# A nanobody against a bacterial 3-hydroxyacyl-ACP dehydratase

A glutamate set in a helix, among largely nonpolar and aromatic neighbours, was the most distinctive residue of this site. It belonged to the target, a bacterial 3-hydroxyacyl-[acyl-carrier-protein] dehydratase, and the binder was a 126-residue nanobody. All the structures and binding outcomes here were computed, and none was measured.

Target sequence: MINQEKVEEAFKRLPHRYPFVLVDGVIDYNFEQGWIKAFKNVSRNEPFFQGHFPDNPIMPGVLIVEGMTQTAAILHYLNEDSKGDQVFFAGMDKVRFKSIVRPGDRIIFEVKKVNKIRSIIFAETKAIVDKKIAAKATLLINVSKES

Starting nanobody: QVQLVESGGGLVQAGGSLRLSCAVSGRTLFILIMGWFRQAPGKEREFVAGIALVGGFTYVADSAKGRFTISRDNAKNSVYLQMDSLKPEDTALYYCAALLAGALGRPTNAKFYAYWGQGTQVTVSS

The two are predicted to dock like this:
């Protein structure tokens, strides 16, 4: 059972802003093993469907990637020792979009840290709908102290 | 790489108008937000306006609300800043900037923008 207070505190550390709050909650995580499962419910009323596309609403791939990066940041902020850390995206690699995400879908974001070299964390990430991969990427995430 | 090229700056009398353009080229797939910033001599770079490239949501600084409008032309890969009712305080070097997916920062904060143009000068005379 996850600690909901820690989860809410981690969300407060994201500089969330409408309309780019792209993670609705955390399902489970294991900090020692370096993984998190989070989710987003894709509503028909999402602002990013405006004009994307008329009569054919499709979640833009760039926003699926943004959800994966927010999930990775949440994992880092769930660690008590992360106080004073600032997490930002340093790059991405091996990005693939394998299926369309539509209104009514529930995206499961899965993130697993696979390496760390100095301040750069390498994370394998997936966005999953109906147990099938909709998108995946390797994210390079930089962690630095706030000045 | 992403390249950003501003144009449309110049000298204008107070109360006048200018339209700035930002041509966007290169690897644009992961650009989330395009922003306009400005920097007057001796001051820090400050946010003016931004637009989400998907959905079209806009952000406008309080100092520019009601006077400046940001828009985009998807077909031309261009972002525009329409500046009306210009004041001498608007005199600055204006920059176009791109915020990528994963920046994990506020669109009003310059440090989260990965790519920057060279700037276009706007000078508003009394």
């Amino acid at each position: 059972m996850i600690n909901q207070e820690k989860v809410e505190e981690a969300f407060k550390r994201l500089p969330h802003r409408y309309p780019f709050v792209l993670v609705d909650g955390v399902i489970d995580y294991n900090f020692e093993q370096g993984w998190i499962k989070a989710f987003k419910n894709v509503s028909r009323n999402e602002p990013f469907f405006q004009g994307h596309f008329p009569d054919n609403p499709i979640m833009p791939g760039v926003l699926i990637v943004e959800g994966m990066t927010q999930t990775a940041a949440i994992l880092h902020y769930l660690n008590e020792d992360s106080k004073g850390d600032q997490v930002f995206f340093a790059g991405m690699d091996k990005v693939r979009f394998k299926s369309i995400v539509r209104p009514g879908d529930r995206i499961i974001f899965e993130v697993k840290k696979v390496n760390k070299i100095r301040s750069i964390i390498f994370a394998e990430t997936k966005a999953i709908v109906d147990k099938k991969i909709a998108a995946k990427a390797t994210l390079l995430i930089n962690v630095s102290k706030e000045s | 790489q992403v390249q950003l090229v501003e144009s449309g700056g110049g000298l204008v009398q107070a109360g006048g108008s200018l339209r700035l353009s930002c041509a966007v080229s290169g690897r644009t797939l992961f650009i989330l937000i395009m922003g306009w910033f400005r920097q007057a001599p001796g001051k820090e770079r400050e946010f003016v306006a931004g637009i989400a490239l998907v959905g079209g949501f806009t952000y406008v600084a309080d100092s520019a609300k009601g006077r400046f409008t940001i828009s985009r032309d998807n077909a031309k890969n261009s972002v525009y800043l329409q500046m009306d009712s210009l004041k001498p305080e608007d005199t600055a070097l204006y920059y176009c900037a791109a915020l990528l997916a994963g920046a994990l920062g506020r669109p009003t904060n310059a440090k989260f923008y990965a790519y920057w143009g060279q700037g276009t000068q706007v000078t508003v005379s009394s």

Numbering runs sequentially along each chain and follows no antibody scheme. The glutamate, target E66, was hydrogen bonded to the backbone of binder G102 in CDR3. CDR1 lay against target F20, V62, M92 and V95, while CDR2 covered target residues 18 to 20 along with F48, H52 and P60. Each variant was made from the reference, meaning the best design up to that point, and compared with it.

## The rim of the site and target F20

The binding call for G55A with F112L was a large predicted loss. Binder G55, in CDR2, had only grazed target P47, F48 and Q50, while F112, in CDR3, had rested on target Q86. The variant could not be placed reliably on the target, and the blame could not be divided between the replacements.

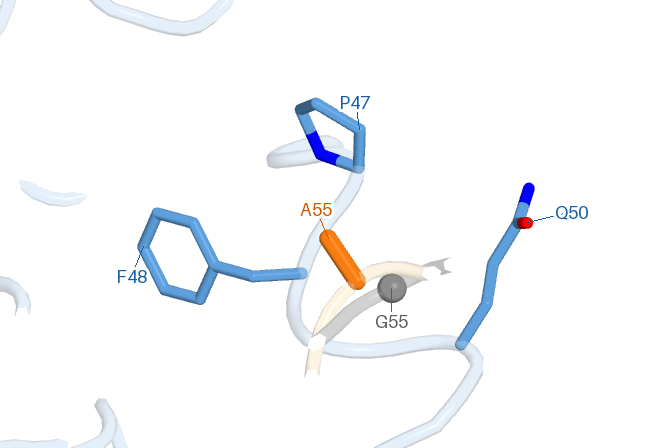
G55A is shown near target P47, F48 and Q50, with the old side chain gray, the new one orange and target residues blue, as in all the close-ups. Only one of the repeated predictions is pictured each time, with dashes for its possible hydrogen bonds; the description keeps to bonds found in a majority of the models.

Given I33H, the model expected greatly diminished binding. Binder I33, in CDR1, had lain against target F20, and with histidine there no dependable pose emerged. A more polar side chain may have suited the phenyl ring less well, at least in this version of the nanobody. The starting design remained the reference.

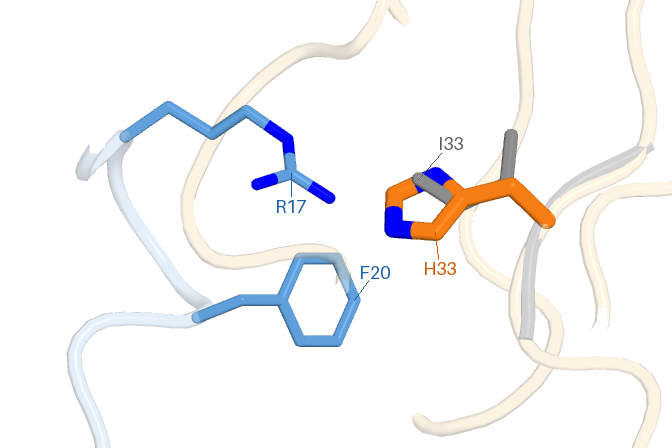
I33H is overlaid on the earlier design's pose, with target R17 and F20.

## The CDR loops around target V62 and E66

With L29F introduced, the predicted affinity rose. The leucine in CDR1 had scarcely reached target V62, whereas phenylalanine lay against G61, V62 and F97. The larger ring probably covered nonpolar surface that leucine had left open. Although binder F112 lost its contact with target Q86, this variant became the reference.

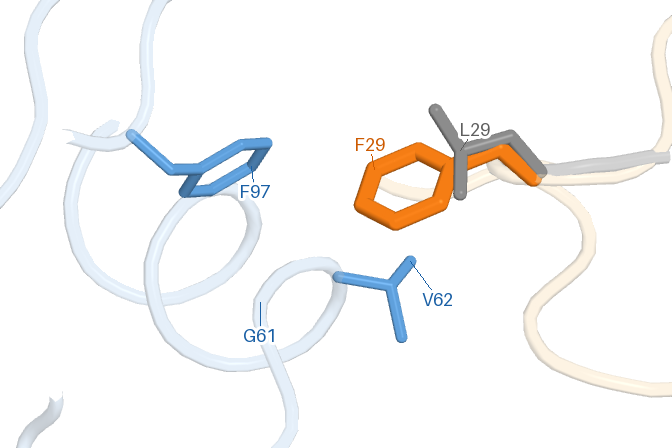
L29F is shown with target G61, V62 and F97.

For Y59F, G102R and R106Y together, the computed call was a large loss. Binder Y59 had brushed target P19 and F20, G102 had made the backbone bond to E66, and R106 had leaned on P15, close to the like charge of target R17. Removing that repulsion might have seemed attractive, but the variant had no trustworthy pose, and the three effects could not be separated.

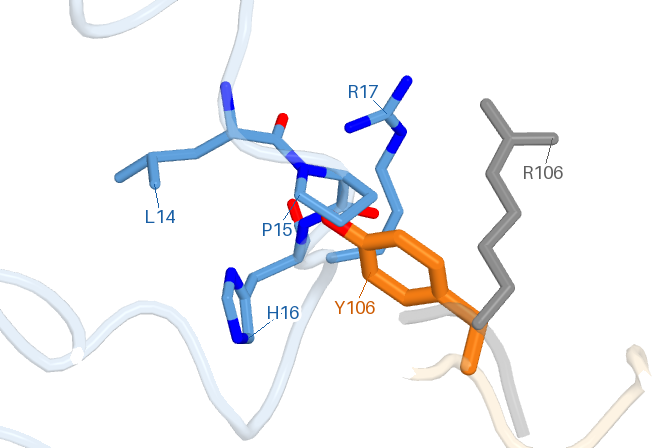
R106Y is overlaid on the earlier design's pose, with target L14, P15, H16 and R17.

Given V54F, the model expected improved binding. Valine at this CDR2 position already touched target F48, H52 and P60. Phenylalanine kept those partners and extended to V62, which suggested that this aromatic and aliphatic patch had room for a whole ring. V54F joined L29F in the reference.

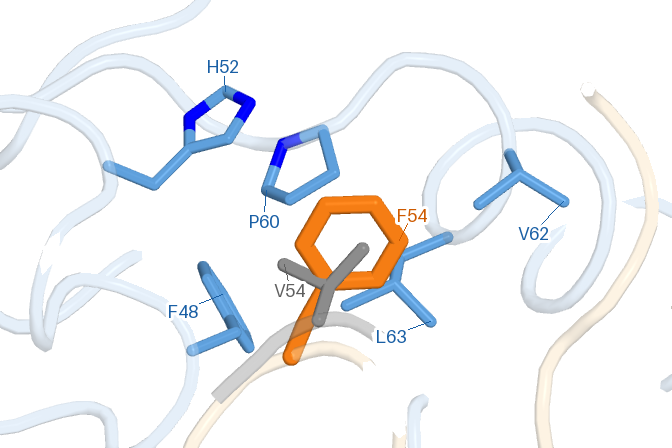
V54F is shown with target F48, H52, P60, V62 and L63.

With I33H introduced into this newer reference, the predicted affinity fell sharply. Isoleucine had still been resting on target F20, and the histidine variant again could not be positioned with confidence. The phenylalanines at binder positions 29 and 54 were evidently not enough to accommodate it.

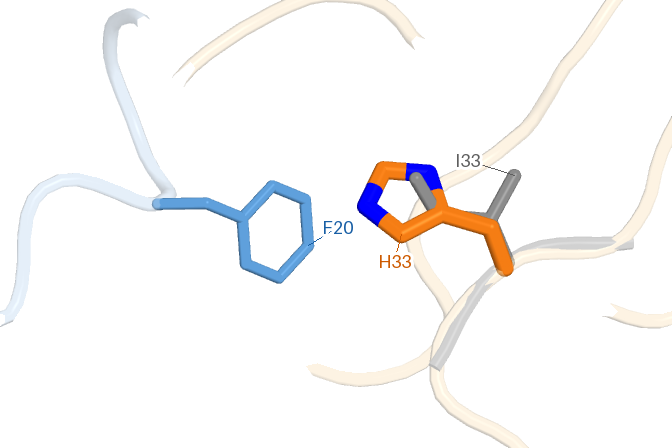
I33H is overlaid on the earlier design's pose, beside target F20.

The call for G102S alone was a large predicted loss. The glycine had bonded to target E66 through its backbone, and the serine variant gave no reliable complex. Serine has the same backbone groups, so I would infer that the position lacked room for a side chain, or needed a conformation that only glycine adopts easily.

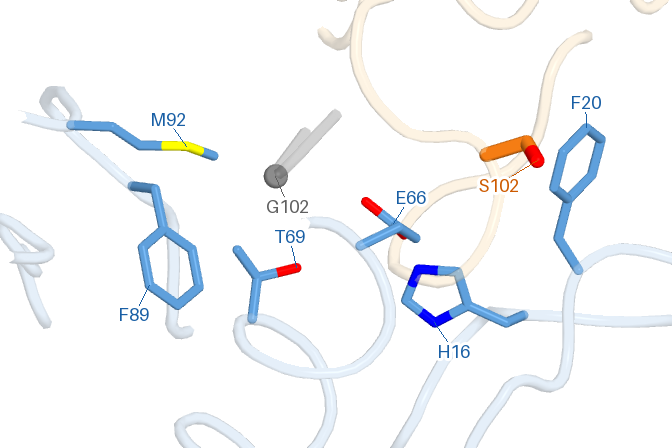
G102S is overlaid on the earlier design's pose, with target H16, F20, E66, T69, F89 and M92.

Given L32I, the model expected essentially unaltered binding. Binder L32, in CDR1, touched target F20, V62 and E66. Isoleucine kept the two hydrophobic partners and gave up E66, apparently at little cost, as might be expected for a side chain of the same size and character. The reference kept leucine.

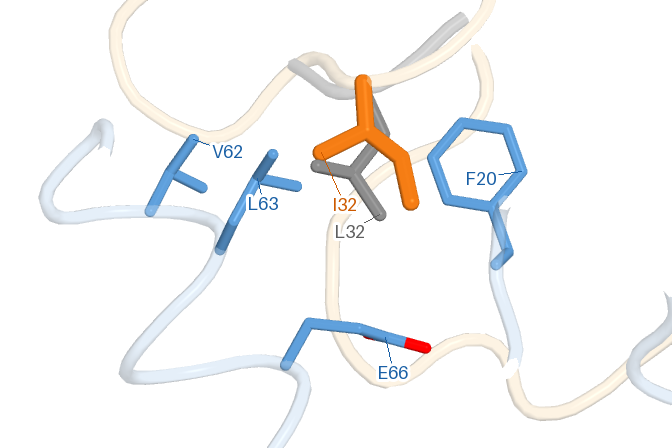
L32I is shown with target F20, V62, L63 and E66.

## The nonpolar surfaces beneath CDR3 and CDR1

With A52L, L99S and L104M introduced, the predicted affinity rose. In CDR2, alanine 52 had touched target F20, and leucine reached P19 as well. Binder position 99 made no lasting target contact in either form. In CDR3, L104 had lain against target H16, Q70 and V87, whereas methionine left Q70 and spread across P15, H16, A73, Y77, V87 and F89.

Elsewhere, binder L32 picked up target L63, the backbone of binder A103 bonded to target H16, and binder F57 lost target Y18. A long, flexible methionine plausibly fitted its largely nonpolar surroundings well, but no replacement was tested alone. All three were carried forward.

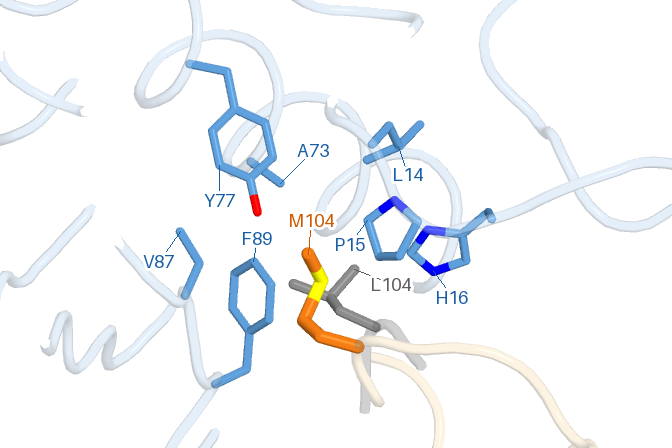
L104M is shown with target L14, P15, H16, A73, Y77, V87 and F89.

The binding call for F30W with I33H was a predicted gain. Tryptophan lay on target V62, V65 and V95 just as phenylalanine had, and histidine took over the contact with F20. Binder F57 also regained target Y18. The larger indole may have covered the valines more fully, but the contacts did not explain why histidine was now tolerated after failing twice alone. The changed background or the accompanying tryptophan could have mattered. Both replacements entered the reference.

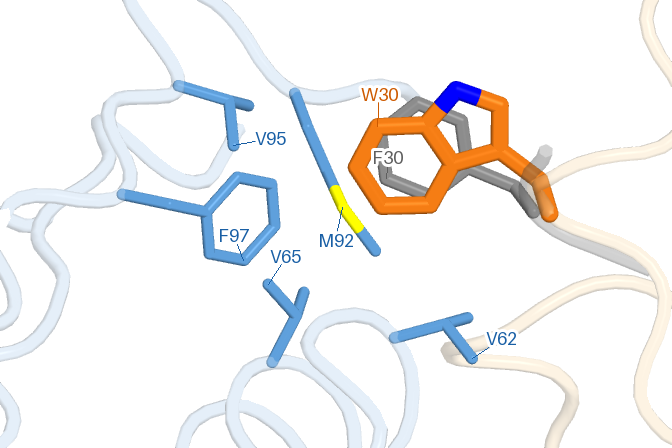
F30W is shown with target V62, V65, M92, V95 and F97.

## The target loop from P15 to F20, and the glycines

Given G55H, G105Y and R106W, the model expected much weaker binding. Binder G55 had skimmed target P47, F48 and Q50, G105 had skimmed P15, and R106 had lain against R17 despite their shared charge. No credible pose was found. Putting rings in place of two glycines could have crowded the interface or distorted the loops, though the tryptophan might equally have been responsible.

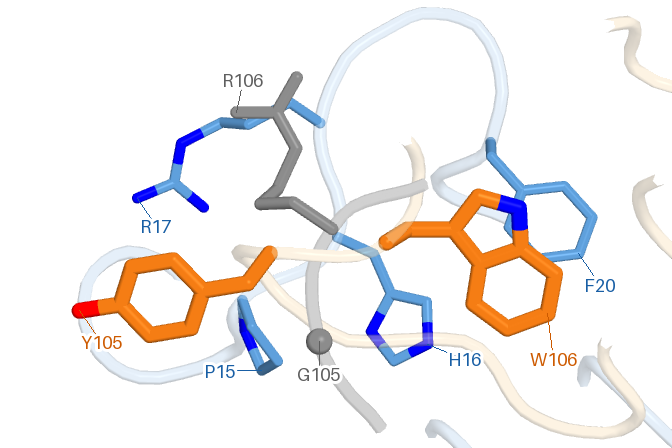
G105Y and R106W are overlaid on the earlier design's pose, with target P15, H16, R17 and F20.

With L52K, Y59L and G102A introduced, the predicted affinity dropped steeply. Binder L52 had rested on target F20, Y59 had been at the fringe of P19, and G102 had held E66. The variant's placement was uncertain. The result agreed with a need for glycine at 102, but a charged lysine beside F20 was another plausible cause.

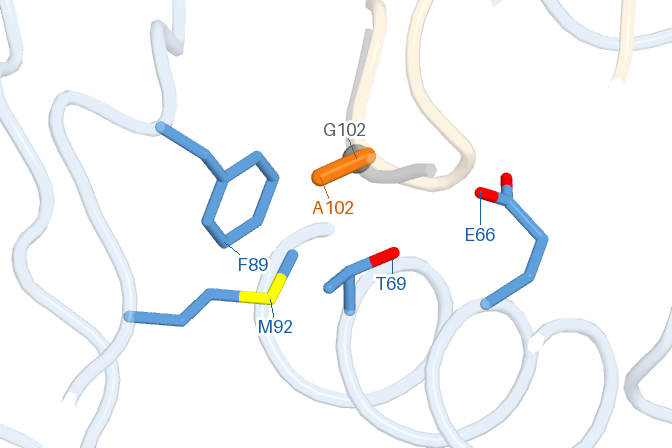
G102A is overlaid on the earlier design's pose, with target E66, T69, F89 and M92.

## CDR1 against the target helix

The computed call for L32F was a large loss. Leucine sat among target F20, V62, L63 and E66, and the phenylalanine variant did not settle into a dependable pose. Since isoleucine had been tolerated earlier, the likely difficulty was a ring too bulky for this enclosed spot.

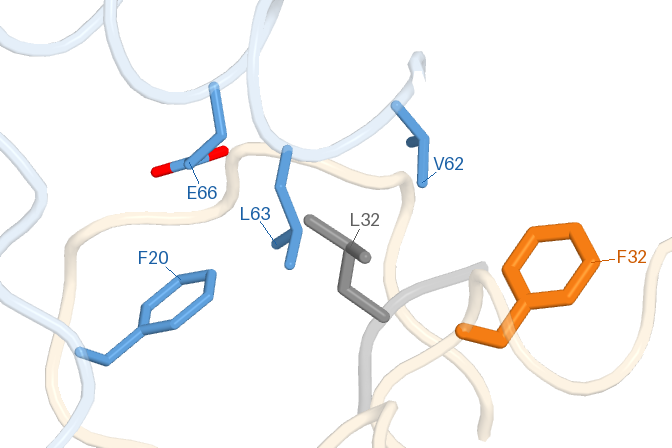
L32F is overlaid on the earlier design's pose, with target F20, V62, L63 and E66.

Given L32F together with G105P, the model again expected greatly diminished binding. The same well-enclosed leucine was removed, along with a CDR3 glycine that only grazed target P15, and no reliable complex resulted. Proline offered no rescue, and because L32F had failed alone, little could be learned about the proline itself.

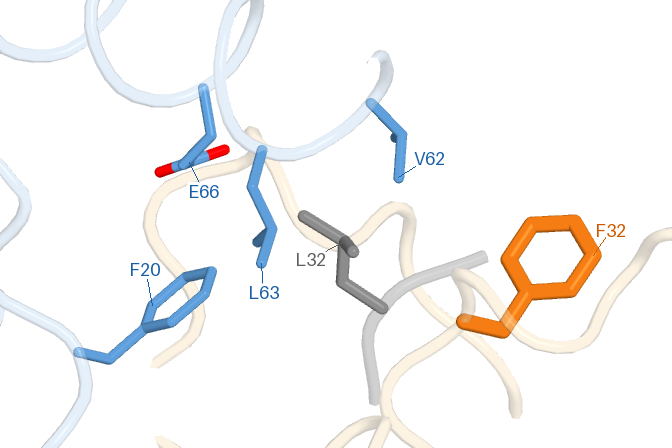
L32F from the paired variant is overlaid on the earlier design's pose, with target F20, V62, L63 and E66.

With W30R introduced, the predicted affinity fell a long way. Binder W30 had covered target V62, V65 and V95, and the arginine variant could not be confidently placed. Valines offer a guanidinium group neither a countercharge nor side-chain hydrogen bonds, which probably explained why this patch accepted phenylalanine and tryptophan but not arginine.

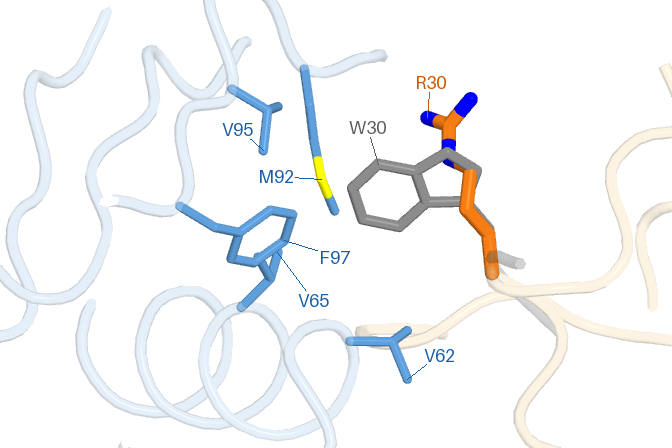
W30R is overlaid on the earlier design's pose, with target V62, V65, M92, V95 and F97.

The call for F29V, W30F and L32N was a large predicted loss. Valine 29 lost target F97 and hardly reached V62. Phenylalanine 30 kept V62 and V95 but exchanged V65 for F97. Asparagine 32 kept F20 and formed a hydrogen bond to E66, while losing V62 and L63. The new bond apparently could not make up for thinner hydrophobic coverage across CDR1, although the individual costs were unknown.

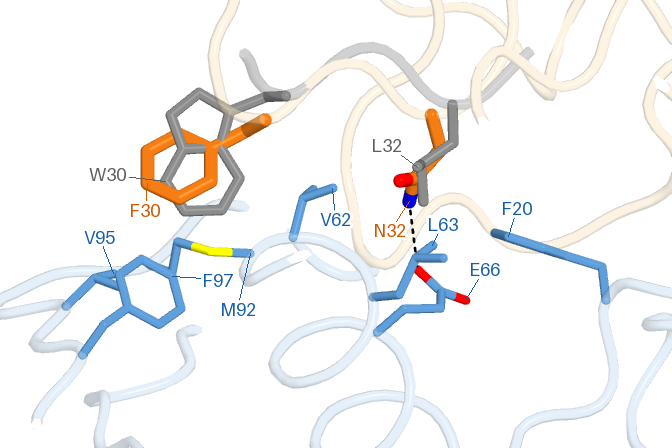
L32N and W30F are shown with target F20, V62, L63, E66, M92, V95 and F97.

## The aromatic residues of CDR2

Given F57L, the model expected markedly poorer binding. Binder F57 had lain against target Y18 and P19, and leucine retained only P19. The lost ring-to-ring contact was the obvious suspect. However, an earlier variant had improved while losing Y18, so the ring's size or its support of the loop may also have counted.

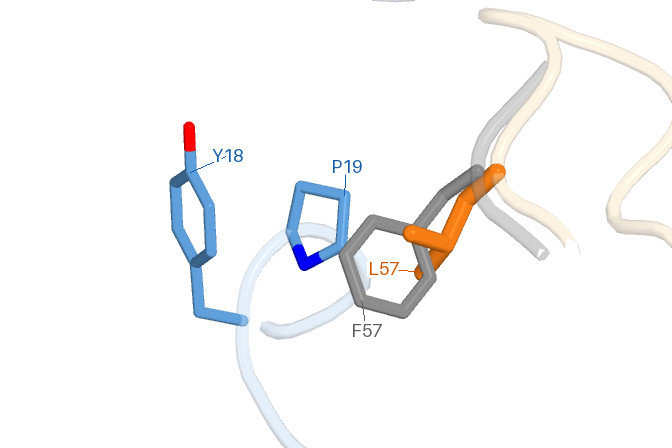
F57L is shown with target Y18 and P19.

With F54L, A101G and G105S introduced, the predicted affinity fell heavily. Binder F54 had spanned target F48, H52, P60, V62 and L63, whereas leucine kept just P60 and L63. Position 101 went from light contact with V62, E66 and M92 to grazing only E66, and position 105 stayed marginal at P15.

Binder F29 also lost target F97, W30 gained M92, and R106 shifted from R17 to P15. Losing the ring at 54 fitted the earlier gain from V54F, but this variant did not isolate it, and the reference stood.

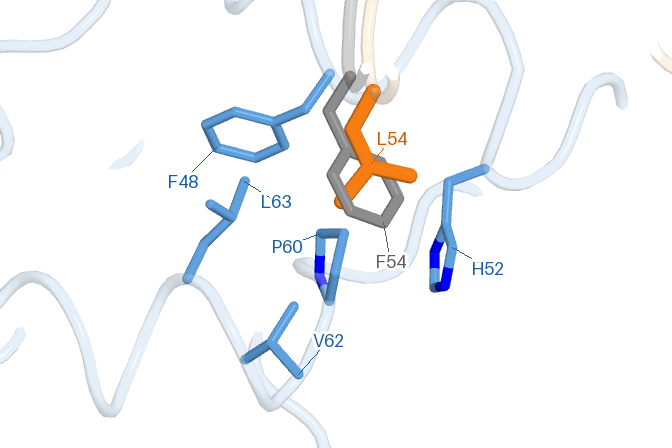
F54L is shown with target F48, H52, P60, V62 and L63.

## What this target wants from a binder

The best design carried L29F, F30W, I33H, A52L, V54F, L99S and L104M. It was predicted to bind far better than the starting nanobody, with a confidently modelled interface.

Final nanobody: QVQLVESGGGLVQAGGSLRLSCAVSGRTFWILHMGWFRQAPGKEREFVAGILLFGGFTYVADSAKGRFTISRDNAKNSVYLQMDSLKPEDTALYYCAASLAGAMGRPTNAKFYAYWGQGTQVTVSS

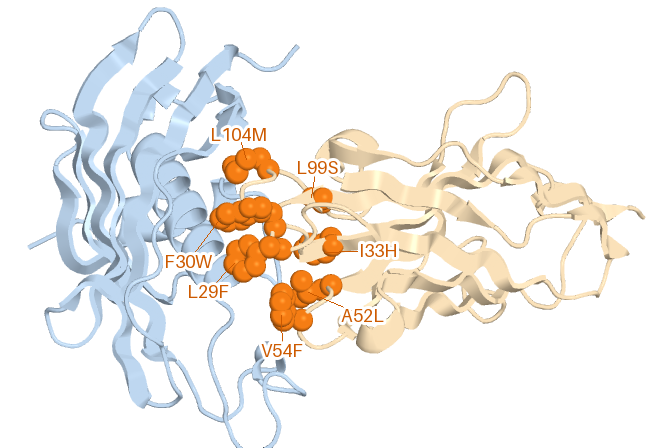
The whole final complex is shown with the target pale blue, the binder pale orange and the side chains that differ from the start as orange spheres.

The predictions favored broad hydrophobic coverage around target V62, with aromatic rings at binder 29 against F97, at 30 over V65 and V95, and at 54 against F48, H52 and P60. They also favored phenylalanine at binder 57 beside target Y18 and P19, and a medium aliphatic residue at binder 32, between target F20 and the helix.

In CDR3 they favored glycine at 102, holding target E66 through its backbone. Methionine at binder 104, reaching target A73, Y77, V87 and F89, and leucine at binder 52, on target F20, were supported only as part of a group. Histidine at binder 33 depended on its context.

The predictions argued against a side chain at 102, a bulky ring at 32, a positive charge at 30, and shrinking the rings at 29, 54 and 57. Variants that replaced binder G55, G105 or R106 also fared badly, though always alongside other changes, so the case for keeping those residues was weaker.